Student: A tryptophan sits on one of the target's helices, with a leucine, an isoleucine and an arginine nearby. The target is a J domain-containing protein from Chloroflexota, possibly just one domain of it, and the design is an 88-residue minibinder.

Target: MRYFRNLDDERQIASDEETLRQDLEAAQQTIRRLAHQIRAEQGRCEDVARSYNQVVAKLVTISRENAAVEHERDMWRQRTEQRSAAAPRGFDITPDEARAIRKAMARLHHPDQGGDPDRMKEWNAILDQLEG

Starting binder: MSRAERYAEEVRQLMKMLEETEDPEEREMIEASIVDNAMLAVLTEPEPSIEKLERAIEYVERFEKDPELKRIMLRILRKALERRKASQ

The two are predicted to dock like this:
């Protein structure tokens, strides 16, 4: 037995189809908006990465320049110290105090914890000069 | 640039880094580095000014957490400051 739809059924189907078209159009607009937001965010991430790379490059350059300056200063200091025998002035450090500072700095600058061994050498040199 | 000037500049950079750092362990490491560089900035200068000594004292008071080391550093700096003031 065949069933024929009445006019109310046809109007409901047409209304349902229009609702689906509107939903599809809204979803497409949402997708386009989100895609634009993703591209904008990607652009910001690229800007941050570029800025990070510029900072790293500058740090490498500064590190090289600092090493060269320290080398030249060390050579010049050696010549100056041979000509001048002046002891450091203005600070009094007792042997017990120097030992405590050395111990603290050895912990802070330990190579096993990623510390800079040149900093510990600097502290030892300074404390050797100041220890009365 | 002298050694003392390099250490003082590093303190300024570490202070800026501290302002941007929230992680407590990272902050503690930065603070220890501030004290380290602040001390070296005055200890490597033959006659540091009153202002430089006062600044180093401020950094040690604020950032050194080890009570024994703090006492030792402040004693050394305050005696040097007293000497400089007496020689004015």

How does the binder meet that tryptophan?

Tutor: Its second helix lies across it, at target W123, while its fourth runs past target I101 and the loop holding F91. All structures and binding effects here are computed, not measured. Each variant is compared with the baseline, the best design so far, and every swap is in the binder.

Student: What does D36→L/L43→S do?

Tutor: Predicted affinity decreases sharply, and the variant has no reliable placement. Binder D36 normally hydrogen-bonds to target H109 and W123 and pairs with R119, which leucine cannot do. Serine probably cannot replace L43's packing against target F91, W123, I126 and L130.

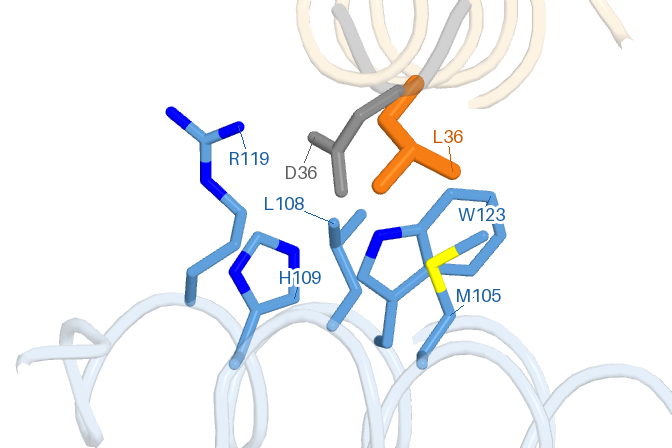
D36→L on the baseline pose near target H109, R119 and W123, with the old side chain gray, the new orange and target residues blue. Dashes in these pictures mark polar contacts in a single prediction; the description keeps to bonds found in a majority of the models.

Student: And D66→W/K79→P?

Tutor: Predicted binding is about the same, so the baseline stays. Binder W66 trades a salt bridge with target R107 for packing on A104, R107 and L108, while P79 gives up the bridge to target D92. Gains and losses may cancel.

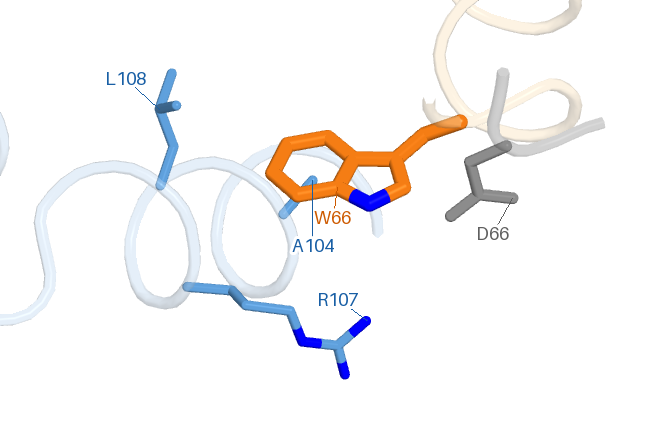
D66→W beside target A104, R107 and L108.

Student: What about D36→I/I72→R/R83→K?

Tutor: This is predicted to impair binding severely, leaving the pose uncertain. Isoleucine cannot make D36's polar bonds, and arginine puts a charge where binder I72 packs against target E97 and I101. Lysine keeps the charge that pairs R83 with target D92, but no swap is isolated.

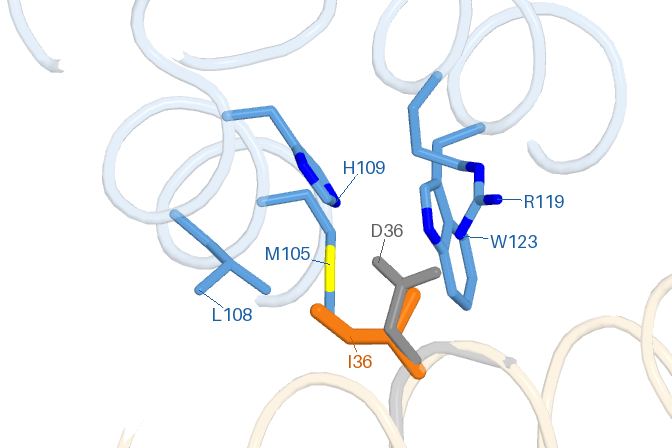
D36→I on the baseline pose near target H109, R119 and W123.

Student: How does N37→S/L69→K/R75→K fare?

Tutor: Predicted affinity drops steeply, with no dependable pose. In the baseline, binder N37 hydrogen-bonds to target R119, L69 rests on target I101 and A104, and R75 holds target E97 and the D92 backbone. Shorter polar side chains may miss their partners, and lysine seems ill suited to L69's nonpolar patch.

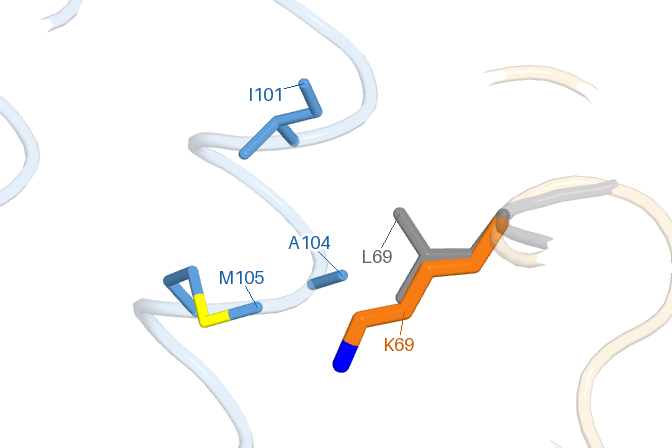
L69→K on the baseline pose near target I101, A104 and M105.

Student: What happens with N37→Q/I76→L?

Tutor: The pair is predicted to impair binding. Binder Q37 keeps the hydrogen bond to target R119, while L76 still touches target I93 but loses F91. Leucine's different branching may fit less well, though the longer glutamine could also contribute.

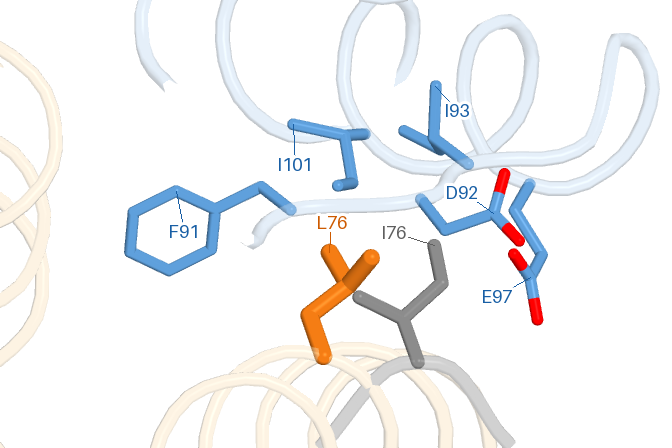
I76→L near target F91, I93 and I101.

Student: And R12→E/E26→L/S33→H?

Tutor: Predicted affinity increases, and this becomes the baseline. None of the old residues has a lasting target contact. Now binder L26 packs on target Y52 and H33 on target L108, while E12 stays clear. Binder M29 also reaches Y52, although K79 loses its bridge to target D92. Broader packing plausibly explains the gain, but the swaps cannot be credited separately.

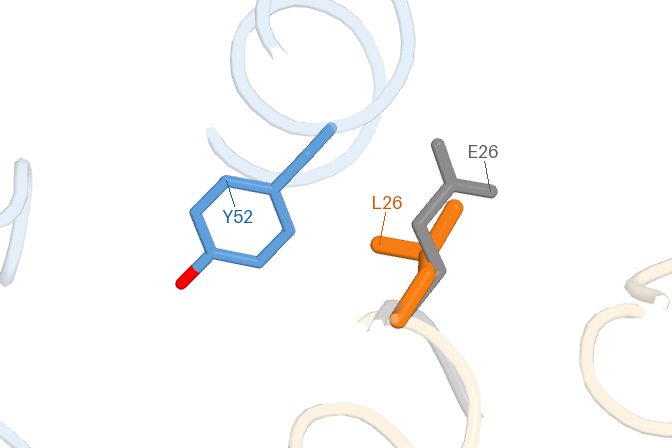
E26→L beside target Y52, with the old binder laid onto the new pose.

Student: What comes of L40→S/L69→V?

Tutor: A large decrease in predicted affinity. Binder S40 hydrogen-bonds to target R119, but leucine's packing on R119 and W123 is gone, as is binder N37's bond to R119. Binder V69 keeps target A104 and loses I101. Both smaller side chains probably leave gaps.

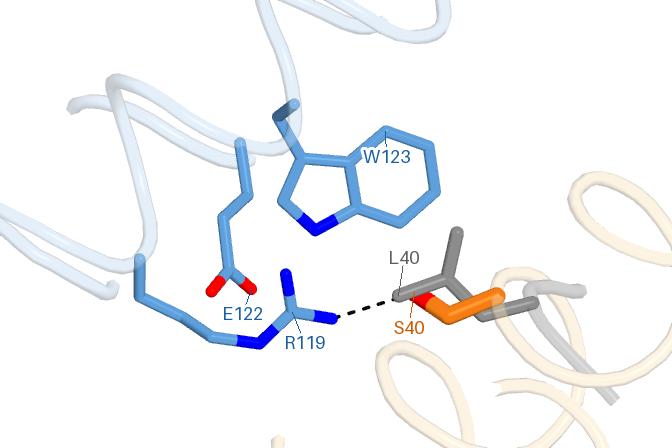
L40→S near target R119, E122 and W123.

Student: How about R6→E/N37→Q?

Tutor: These are predicted to impair binding greatly. Binder R6 only grazes target N66, V69 and E70, whereas E6 packs on target A67. Binder Q37 leaves target R119 for V60, and binder Y7 and L40 lose their packing on R119. Disruption around that arginine may be the cost, though Q37 keeps its bond in the earlier variant, so it cannot simply be blamed.

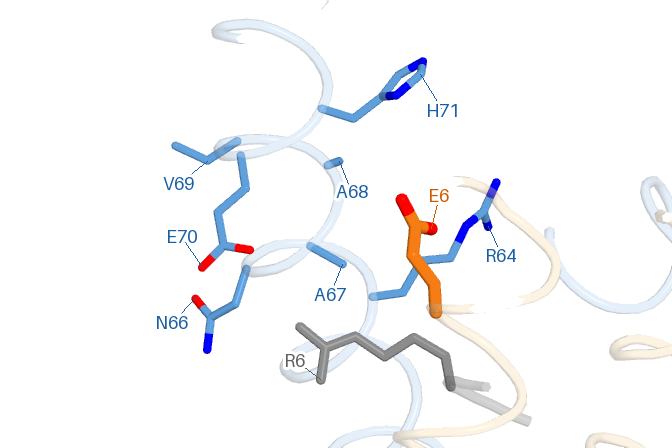
R6→E near target N66, A67 and E70.

Student: And R6→H/L43→A?

Tutor: Predicted affinity decreases markedly, and the binder shifts. Its H6 meets target A67 and H71, but A43 retains only target F91, losing W123, I126 and L130. Alanine is probably too small to span that hydrophobic surface.

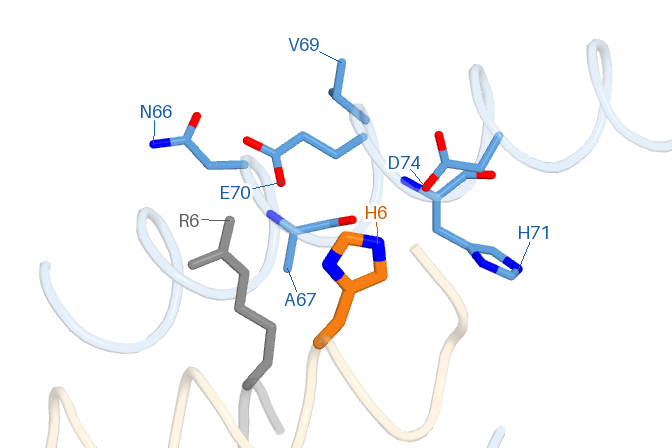
R6→H near target A67, E70 and H71.

Student: What does D23→P/L43→P give?

Tutor: Much weaker predicted binding, with no trustworthy pose. Binder D23 is a loop residue touching target V48, whereas L43 lies in a helix. Proline there removes leucine's reach and a backbone hydrogen-bond donor, so it may distort the helix too.

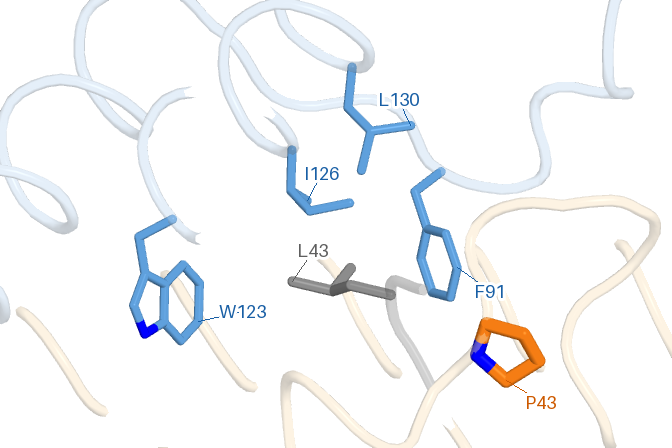
L43→P on the baseline pose near target F91, W123, I126 and L130.

Student: What about M15→F/A32→L/D36→E?

Tutor: Predicted affinity decreases. Binder position 15 stays off the target, and L32 touches target L108 as alanine does. Binder E36 keeps the bonds to target H109, R119 and W123, yet the pose moves, and binder Y7, M29 and M39 lose packing on target R119, Y52 and W123, respectively. Extra bulk at 32 or 36 may push the helix out of place.

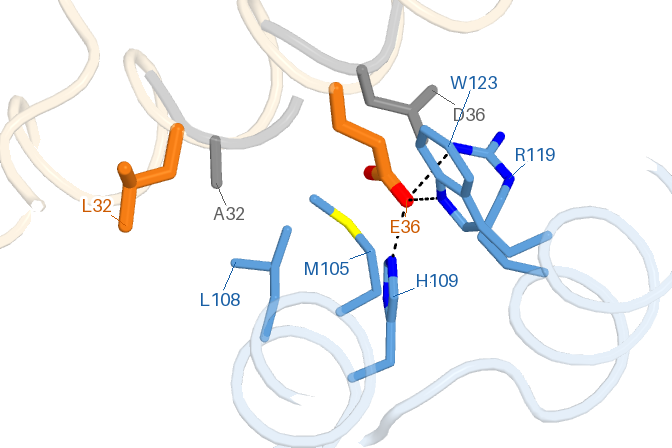
D36→E and A32→L near target L108, H109, R119 and W123.

Student: And R3→N/L43→Q?

Tutor: They are predicted to impair binding heavily, and placement becomes unreliable. Asparagine lacks the charge for binder R3's salt bridge to target E122, and glutamine brings a polar amide to L43's hydrophobic surroundings. Either could be costly.

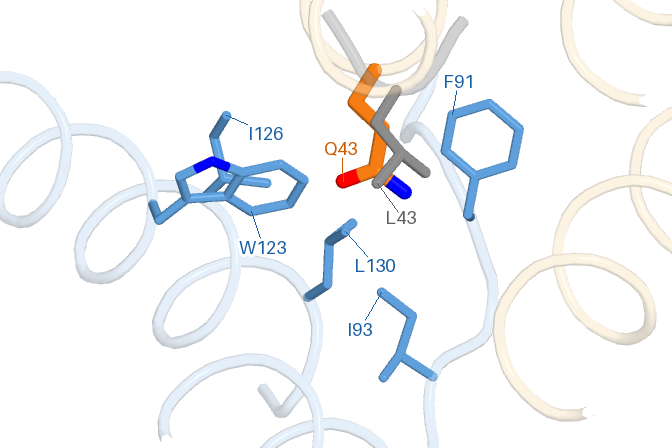
L43→Q near target F91, W123, I126 and L130.

Student: How does E10→H/L43→T turn out?

Tutor: Predicted affinity falls a long way. Binder E10 merely brushes target L59 and I62, while H10 packs on I62 and hydrogen-bonds to target E65 and N66. Binder T43, however, keeps target F91 and L130 but loses W123 and I126. The new bonds apparently cannot offset that loss.

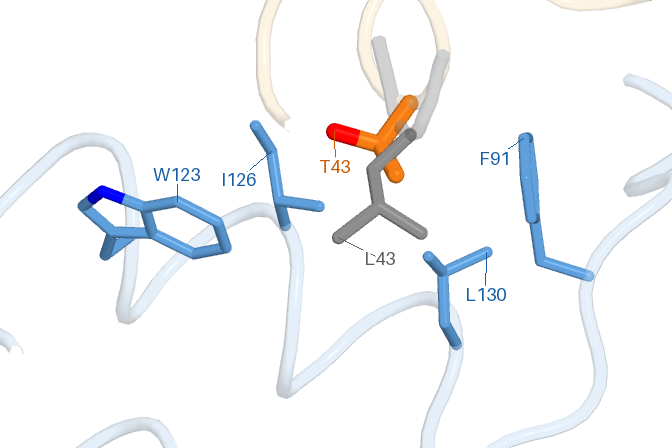
L43→T near target F91, W123, I126 and L130.

Student: And M73→F/R83→K?

Tutor: This variant is predicted to improve binding and becomes the baseline. Binder M73 hardly reaches target M105, whereas F73 packs against I101, M105 and W123. Binder K83 preserves the salt bridge to target D92. The ring filling a hydrophobic space is the likelier cause, though it is not tried alone.

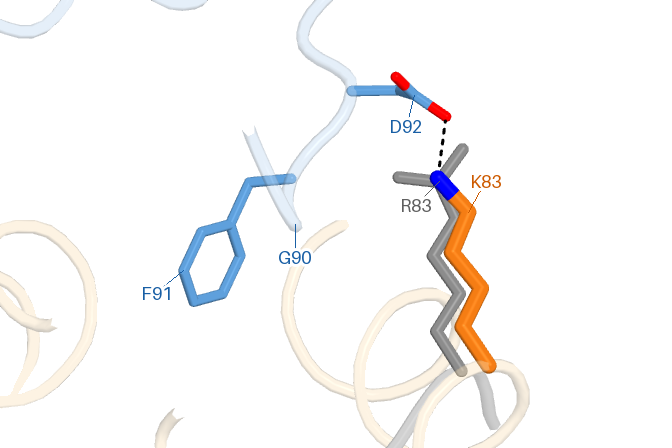
R83→K near target G90, F91 and D92.

Student: What does M1→S/S2→T/M29→Y do?

Tutor: Predicted affinity is essentially unchanged, and the baseline stands. Binder positions 1 and 2 make no lasting target contact before or after. Neither does M29 in this baseline, and Y29 only skims target Q113.

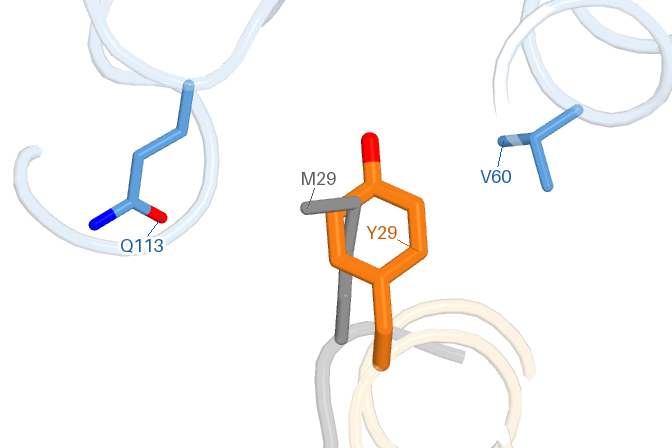
M29→Y near target V60 and Q113.

Student: And S2→T/M29→Y?

Tutor: No appreciable change in predicted binding. Neither binder position holds the target with either side chain, which fits their lying outside the main interface.

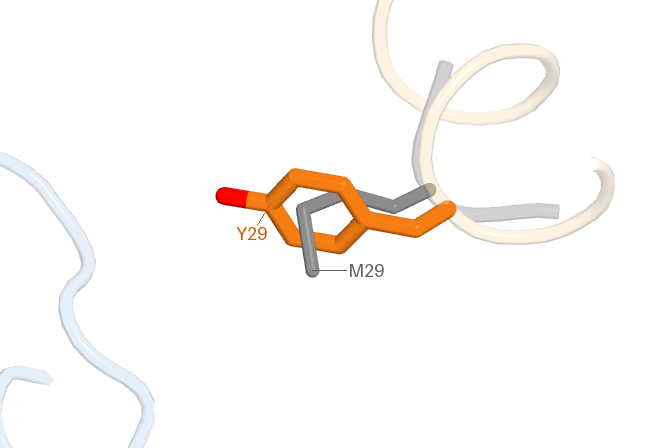
M29→Y, with no target residue close enough to draw.

Student: Which design comes out best overall?

Tutor: The one carrying R12→E/E26→L/S33→H/M73→F/R83→K. Its predicted binding is far stronger than the starting design's, and its interface is modelled with confidence.

Final binder: MSRAERYAEEVEQLMKMLEETEDPELREMIEAHIVDNAMLAVLTEPEPSIEKLERAIEYVERFEKDPELKRIFLRILRKALEKRKASQ

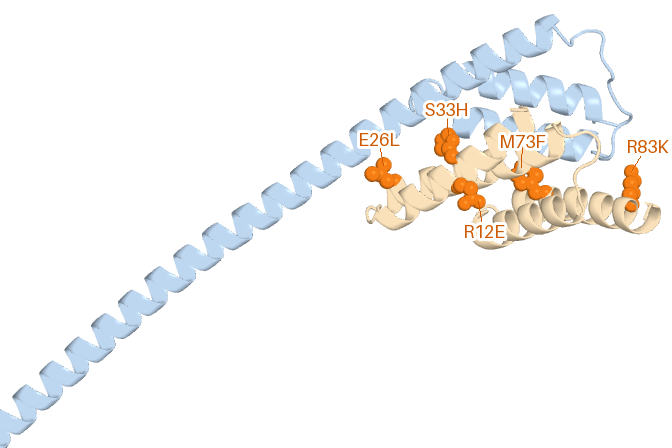
The final complex, with the target pale blue, the binder pale orange and side chains that differ from the start as orange spheres.

Student: So what does this target want from a binder?

Tutor: The predictions favor substantial hydrophobic side chains around target W123, F91 and I101: leucines at binder 40, 43 and 69, isoleucines at 72 and 76, and phenylalanine at 73. Binder L26 and H33 extend the packing to target Y52 and L108.

They also favor precisely placed polar groups. Binder D36 meets target H109, R119 and W123, with N37 supporting R119. Positive side chains at binder 3, 75 and 83 pair with target E122, E97 and D92, respectively.

Since swaps always come in groups, single positions are judged by inference. The pattern argues against small, polar or proline replacements at binder 43, hydrophobic or longer ones at 36, shrinking 40 or 69, and adding charge at 69 or 72. Binder positions 1, 2 and 29 appear tolerant, and probably 66 and 79 too.